Substitutions in a minibinder against a gamma-glutamylcyclotransferase family protein

The target is a gamma-glutamylcyclotransferase family protein from Burkholderiaceae.

Target sequence: MKYVFVYGTLRAGETNDINLAADRHAIARPRHLGRTTVAGRLFDFGSYPGMVAEPAHARSTVVGDVYEIDDALLPVLDEIEQVYPGVDGLFVSRKVDIEVQGERVACLYYPVAPAAIAGRPEIASGDWVAYRRAR

Starting binder sequence: NRLSDEEGRRLHRRAEEAIASGDKEAIRRAARELLEMNRRYPDPEIEAQLQRTLDALRELIPPN

Predicted complex (target, then binder):
């Protein structure tokens, strides 16, 4: 089992809803552990967001959901994010420690390379779903 | 084994045709061909075509 932090189109009700992605591949549905924030800045790429990480003490945060997932779902998420071995992509696979239900867990997530945010509007709230609904 | 010049030109042409068509499944297939070839026969021109093809796919099938 692995943990993932999803902050954009993978969130429940969004374009790439992680639960529907699991269903589509006949993989066990992720278990939702909670909504939280991570240190970071969120940017508008049009139909999807991208975040950059910030040091843990930074004031900027990104809202997302933590799921426990079956390992079989990892290749599916990498494909959605276009993360391929040896290929420089827009999104990269990284880990961040998140406190969930009083326990600190290493979560996989998909930030963008910092250079990719040039000229992109910042989402000050850090919350993609709230931002998308208000547009 | 190395990628022939003819096969390289074919891959570039197929990717550009897919992009021009706007057909997301054709673009996805072209991206997979480029991924496989770049893994077997690393080449800067194939890598550049792959990046262009993935950029086009992101416009049609949003990631993250």
């Amino acid at each position: 089992m692995k943990y993932v932090f999803v902050y954009g189109t993978l969130r429940a009700g969004e374009t790439n809803d992680i639960n529907l992605a699991a269903d589509r591949h006949a993989i066990a549905r992720p278990r939702h552990l909670g909504r939280t924030t991570v240190a970071g800045r969120l940017f508008d790429f049009g139909s999807y967001p991208g975040m950059v990480a910030e040091p843990a003490h930074a004031r900027s945060t990104v809202v997302g959901d933590v799921y426990e997932i079956d390992d079989a779902l990892l290749p599916v998420l990498d494909e959605i994010e276009q993360v391929y071995p040896g290929v420089d992509g827009l999104f990269v696979s990284r880990k961040v420690d998140i406190e969930v239900q009083g326990e600190r867990v290493a979560c996989l997530y998909y930030p963008v390379a910092p250079a990719a945010i040039a000229g992109r509007p910042e989402i000050a709230s850090g919350d993609w779903v709230a931002y998308r609904r208000a547009r | 084994n190395r990628l022939s010049d003819e096969e390289g030109r074919r891959l570039h042409r197929r990717a550009e045709e897919a992009i021009a068509s706007g057909d997301k499944e054709a673009i996805r297939r072209a991206a997979r061909e480029l991924l496989e070839m770049n893994r077997r026969y690393p080449d800067p021109e194939i890598e550049a075509q792959l990046q262009r093809t993935l950029d086009a796919l992101r416009e049609l099938i949003p990631p993250n």

All structures and binding outcomes here are computed predictions, and none has been checked by experiment.

Trial 1. Does R58K+P62S+P63M compromise recognition of the target, relative to the starting binder as template?

Result: Yes, predicted recognition is compromised. The substitutions exchange one basic residue for another in helix 3 and remove both prolines from the binder's tail loop. Neither design can be placed reliably on the target, so contacts cannot explain the difference. The template stays.

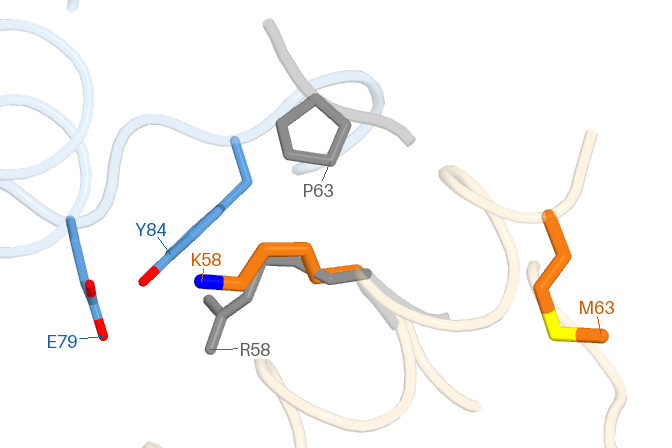
R58K and P63M near target E79 and Y84, with the old binder laid onto the new pose; old side chains are gray, new ones orange and target residues blue. Throughout, dashed lines are the polar contacts of just the one model drawn; the text counts only contacts that most of the models share.

Trial 2. Say L35V is introduced into the binder. Gain, loss, or no real change in binding?

Result: A predicted gain. The binder now takes up a defined position, with V35 in helix 2 resting against target Y84 and V87. The shorter, branched valine may fit this hydrophobic loop surface better than leucine does. This variant becomes the template.

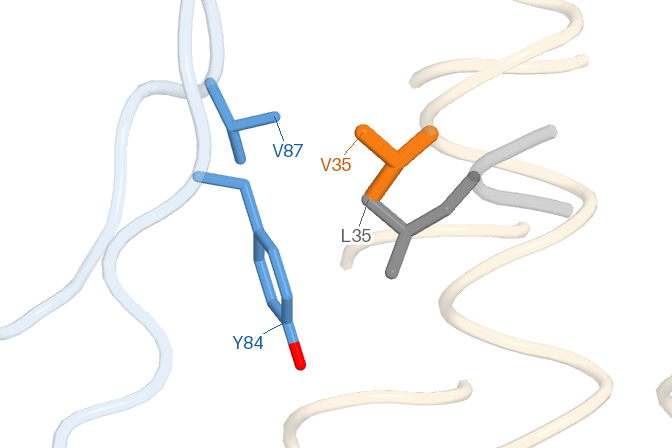
L35V beside target Y84 and V87.

Trial 3. Does the L57R+P62I+N64D variant bind the target less or more avidly than the template?

Result: Far less avidly, by prediction, and with no reliable placement. In the template, L57 in helix 3 only grazes target Q82, while P62 lies against target S47 and Y48. Binder N64 hydrogen-bonds to target Y7, T9, P49 and E81, partly through backbone atoms. Aspartate there would put a negative charge beside target E81, a plausible cost, though the other substitutions may contribute.

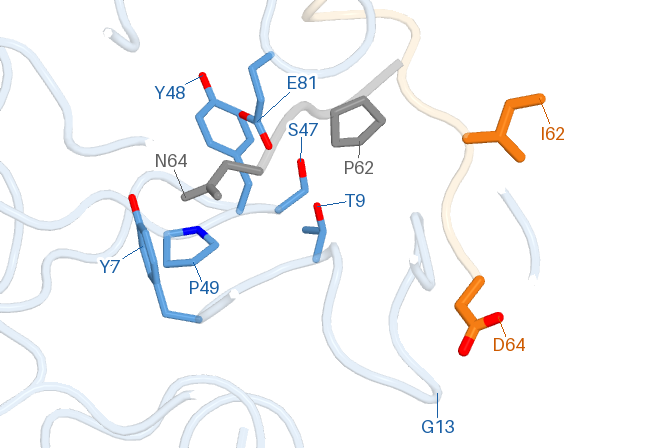
N64D and P62I laid onto the earlier pose, near target Y7, T9, S47, Y48 and E81.

Trial 4. Does V35I+L54F give this binder better affinity than the template has?

Result: No, modelled affinity is poorer, and the binding position becomes uncertain. Template V35 contacts target Y84 and V87, and L54 in helix 3 contacts target Q82 and Y84. Both replacements stay hydrophobic but add bulk around the same tyrosine, so either may fit poorly.

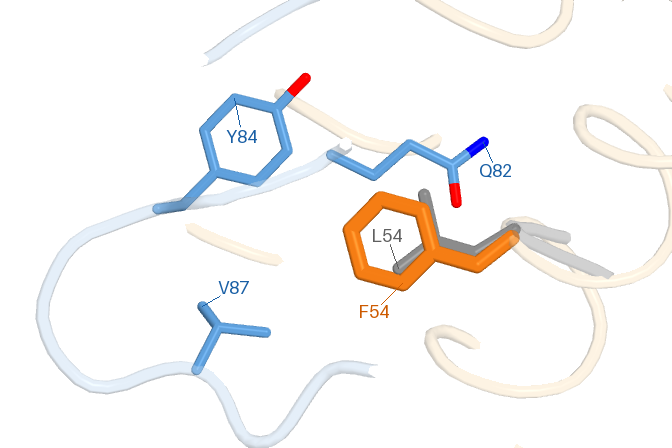
L54F with target Q82, Y84 and V87.

Trial 5. Would A31L+I46V+L54M be considered an affinity-maturing change?

Result: Yes, it is predicted to mature affinity. In helix 2, L31 reaches target Y84, where alanine made no lasting contact. M54 keeps leucine's contacts with target Q82 and Y84, adding packing against target V87 and a backbone hydrogen bond to Q82. Flexible, unbranched methionine may follow this surface more closely. Position 46 in helix 3 stays off the interface. No one substitution can take the credit, and all three enter the template.

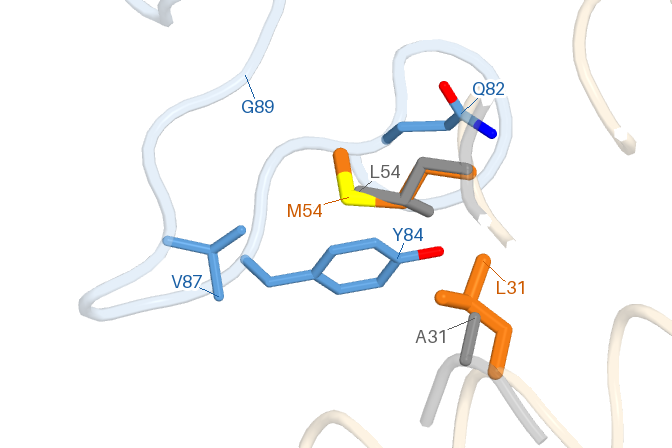
L54M and A31L with target Q82, Y84, V87 and G89.

Trial 6. Does M54K+P62G compromise recognition of the target?

Result: Yes, predicted recognition is severely compromised, leaving no dependable binding mode. Lysine brings a charge to where M54 meets target Y84 and V87. Glycine removes the proline ring that lies against target S47 and Y48, and probably loosens the tail. Either could account for the loss.

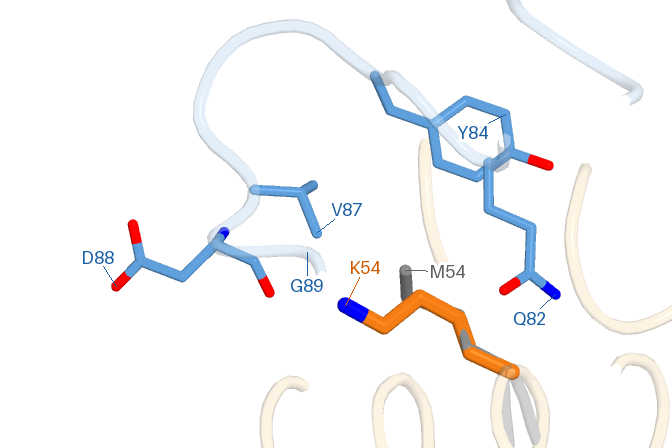
M54K laid onto the earlier pose, near target Q82, Y84, V87 and D88.

Trial 7. Say the binder carries R58G+P63H. Gain, loss, or no real change?

Result: A large predicted loss, with no clear placement. Template R58 hydrogen-bonds to target Q82 and leans on Q82 and L90, while P63 sits against target Y48 and F91. Glycine gives up the arginine side chain and may weaken helix 3, and histidine replaces a compact, rigid ring with a larger polar group. Their effects cannot be separated here.

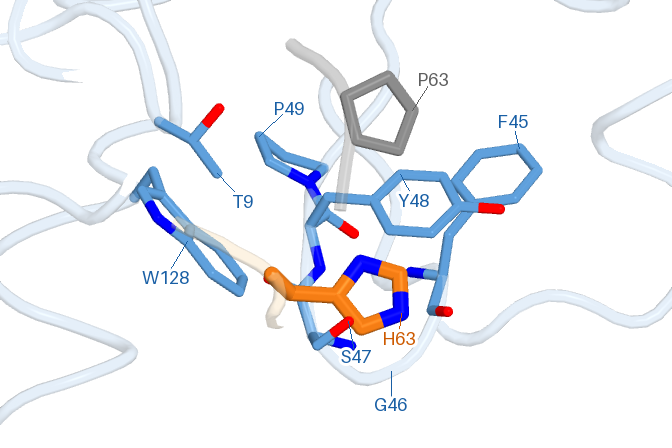
P63H laid onto the earlier pose, near target T9, S47, Y48 and P49.

Trial 8. Is the P63Q variant a less or more avid binder than the template?

Result: It is expected to be far less avid, and it no longer docks convincingly. This time the proline is changed alone. Binder P63 touches the aromatic rings of target Y48 and F91 while its backbone hydrogen-bonds to target T9. It probably supplies both a nonpolar surface and a restrained backbone, which glutamine cannot match.

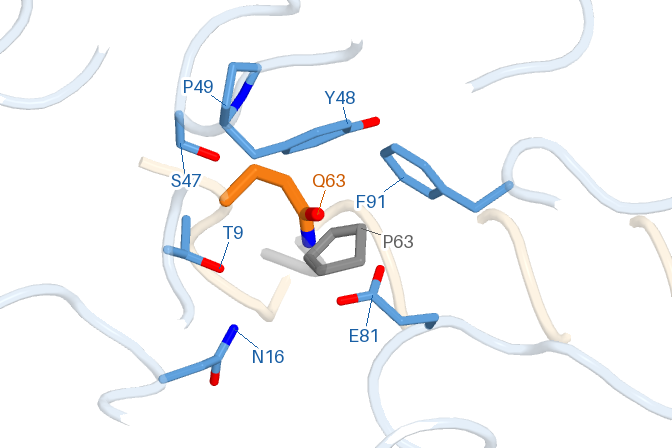
P63Q laid onto the earlier pose, near target T9, Y48 and F91.

Trial 9. Does M54T give better affinity than the template has?

Result: No, computed affinity is much poorer, and the binder's placement is unreliable. M54 spans target Q82, Y84 and V87. Threonine is likely too short and polar to cover that patch, and it is also less suited to a helix.

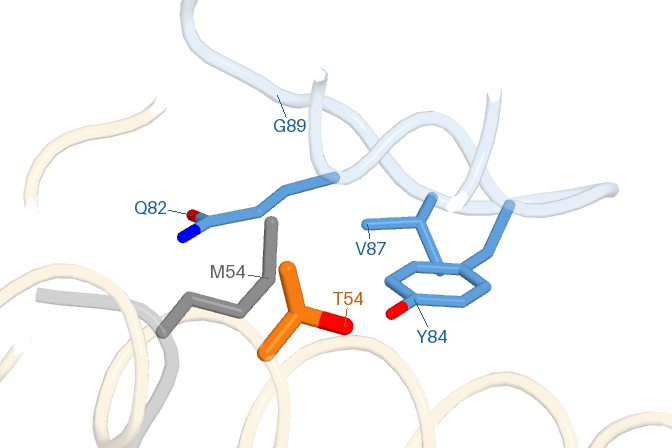
M54T with target Q82, Y84, V87 and G89.

Trial 10. Would N38H+D55A count as an affinity-maturing change?

Result: Yes, affinity matures in the prediction. H38 in helix 2 only brushes target G86 and V87, as asparagine did, and position 55 in helix 3 has no persistent contact before or after. The contacts do not explain the gain. Both substitutions join the template.

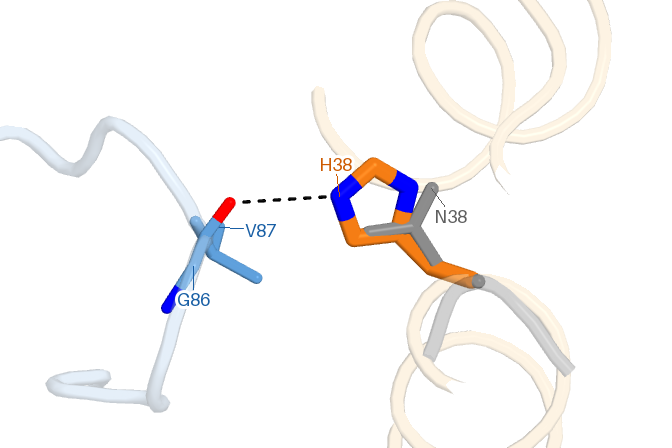
N38H beside target G86 and V87.

Trial 11. Does P62F+N64M compromise recognition of the target?

Result: Yes, modelled recognition suffers greatly. F62 still meets target Y48, and now touches target T9, with its backbone bonding to target S47 instead of N16. M64 merely skims S47, giving up asparagine's hydrogen bonds and its packing against target Y7, E81 and F91. Binder P63 also loses its hold on target T9 and Y48, and binder R58 its packing against target Q82. Together the larger side chains appear to displace the tail.

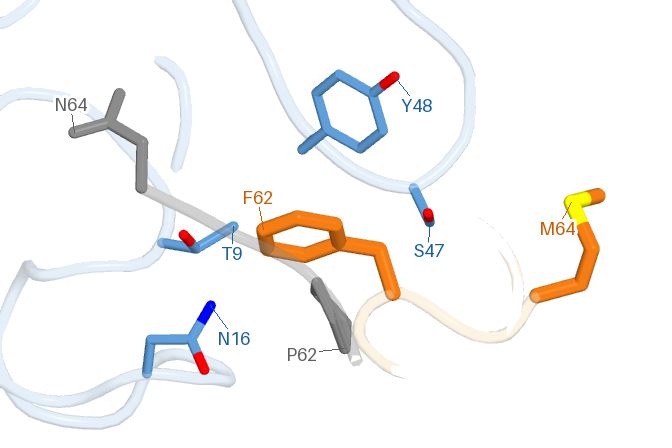
N64M and P62F near target T9, N16, S47 and Y48, with the old binder laid onto the new pose.

Trial 12. Say L57Y+R58K+P62T goes into the binder. Gain, loss, or no real change?

Result: A large loss is predicted, with no trustworthy binding position. Template L57 has only a glancing contact with target Q82, so the other sites seem the likelier causes. Lysine keeps the charge of R58 but may not reproduce its hydrogen bond to target Q82, and threonine lacks the ring that P62 sets against target T15, S47 and Y48.

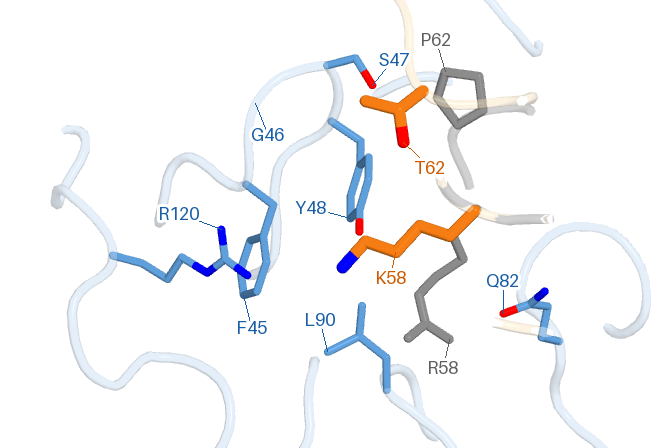
P62T and R58K laid onto the earlier pose, near target S47, Y48, Q82 and L90.

Trial 13. Does the H38N+P63F variant bind less or more avidly than the template?

Result: Much less avidly, as modelled. N38 still grazes target V87, but F63 keeps none of proline's contacts with target T9, Y48 and F91. Neighbouring binder N64 loses its contacts with target Y7 and its backbone pairing with T9. Earlier templates dock with N38, so P63F is the more probable cause, suggesting that hydrophobicity cannot stand in for proline's shape.

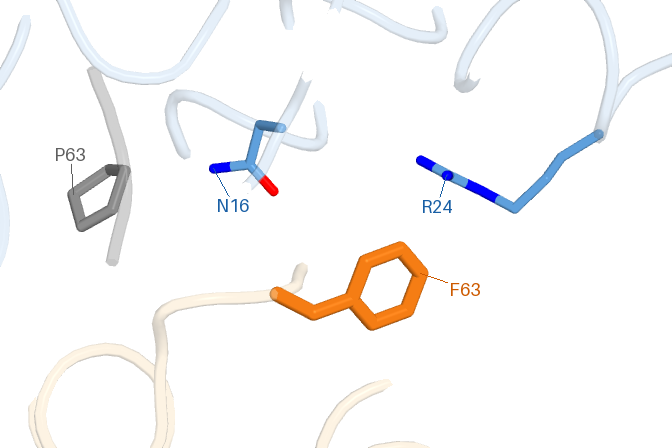
P63F near target N16 and R24, with the old binder laid onto the new pose.

Trial 14. Does R39S give this binder better affinity than the template has?

Result: No, predicted affinity is about equal. Neither arginine nor serine at this helix 2 position engages the target steadily, which fits the lack of effect. The template keeps R39.

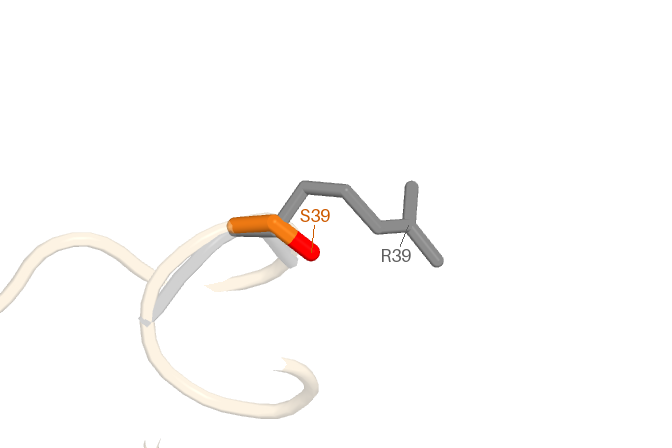
R39S, with no target residue close enough to be drawn.

Trial 15. Would R32I+V35L+R58K be considered affinity-maturing?

Result: No, it sharply erodes predicted affinity, and the binder has no settled placement. Isoleucine cannot form the salt bridge between R32 in helix 2 and target E79. V35L undoes the earlier favorable substitution beside target Y84, and R58K alters the side chain that meets target Q82 and L90. Any of them could contribute.

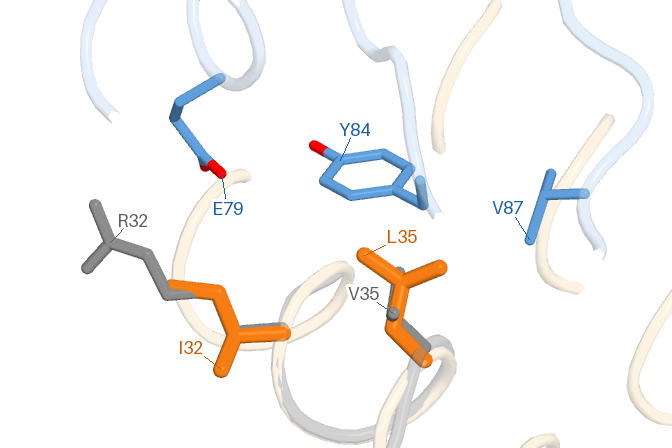
V35L and R32I laid onto the earlier pose, near target E79, Y84 and V87.

Trial 16. Does I27V+H38N+M54R compromise recognition of the target?

Result: Yes, computed recognition is badly compromised, and docking becomes uncertain. Template I27 in helix 2 has no regular target partner, and H38 touches only lightly. Suspicion therefore falls on M54R, which brings a bulky charged group to target Y84 and V87, although it is not tested alone.

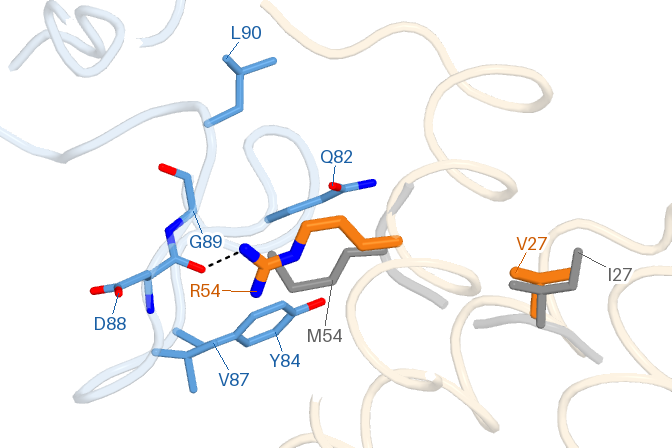
M54R and I27V, with target Q82, Y84, V87 and D88.

Trial 17. Say L31V+M54N+R58L is built into the binder. Gain, loss, or no real change?

Result: A large modelled loss, without a reliable binding mode. Valine may fall short of target Y84, which L31 reaches. Asparagine is shorter and more polar than M54, and a leucine side chain cannot make the hydrogen bond from R58 to target Q82. All three face the same stretch of the target, and their shares are unknown.

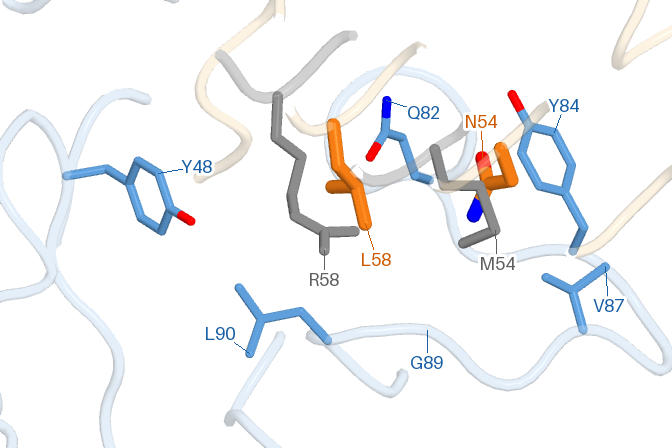
M54N and R58L with target Q82, Y84, V87 and L90.

Trial 18. Does the S4A+I27T+R29A variant bind less or more avidly than the template?

Result: More avidly, according to the prediction. Position 4 in helix 1 and positions 27 and 29 in helix 2 make no sustained target contact in either design. Their contacts offer no explanation, though an indirect effect on the binder's fold is possible. All three are carried into the template.

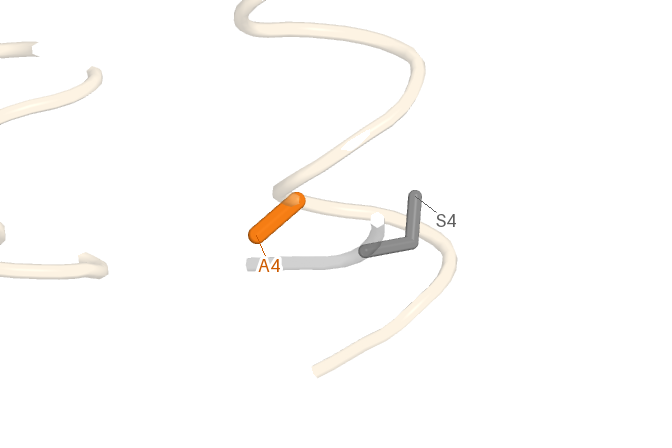
S4A, with no target residue near enough to show.

Trial 19. Does H12S+A26L give better affinity than the template has?

Result: No, expected affinity is about equal. Position 12 in helix 1 and position 26 in helix 2 remain outside the interface, which may be why changing their size matters little. The template is unchanged.

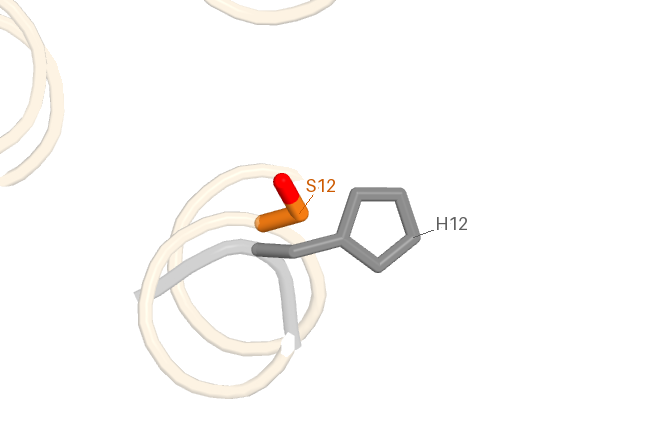
H12S, with no target residue within drawing range.

The best design overall is the template from trial 18, which carries S4A+I27T+R29A+A31L+L35V+N38H+I46V+L54M+D55A. It is predicted to bind far better than the starting binder, and its interface is modelled with confidence.

Final binder sequence: NRLADEEGRRLHRRAEEAIASGDKEATRAALRELVEMHRRYPDPEVEAQLQRTMAALRELIPPN

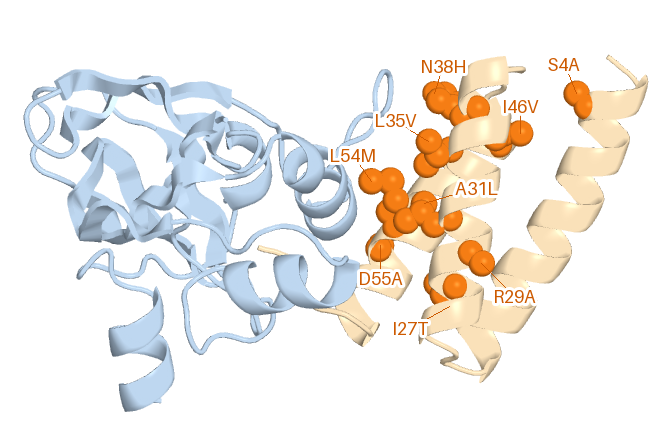
The whole final complex, with the target pale blue, the binder pale orange and side chains that differ from the start as orange spheres.

The predictions favor a binder that covers target Y84 and V87 with hydrophobic side chains of suitable size: leucine at 31 and 50, compact valine at 35 and long, flexible methionine at 54. Polar contacts surround this patch. Binder R32 forms a salt bridge with target E79, binder R58 hydrogen-bonds to target Q82, and binder H38 and Q51 bond to the backbone of target G86 and D88, respectively. Single substitutions support V35 and M54, whereas L50 and Q51 are never varied.

The predictions also favor keeping the binder's tail intact, with rigid P62 against target S47 and Y48, P63 against target Y48 and F91, and small, neutral N64 hydrogen-bonding among target Y7, T9, P49 and E81. The clearest things to avoid are leucine at 35, threonine at 54 and glutamine at 63. Charged residues at 54 and replacements of R32, R58, P62 or N64 also fare poorly, though they are seen only in combination with other substitutions.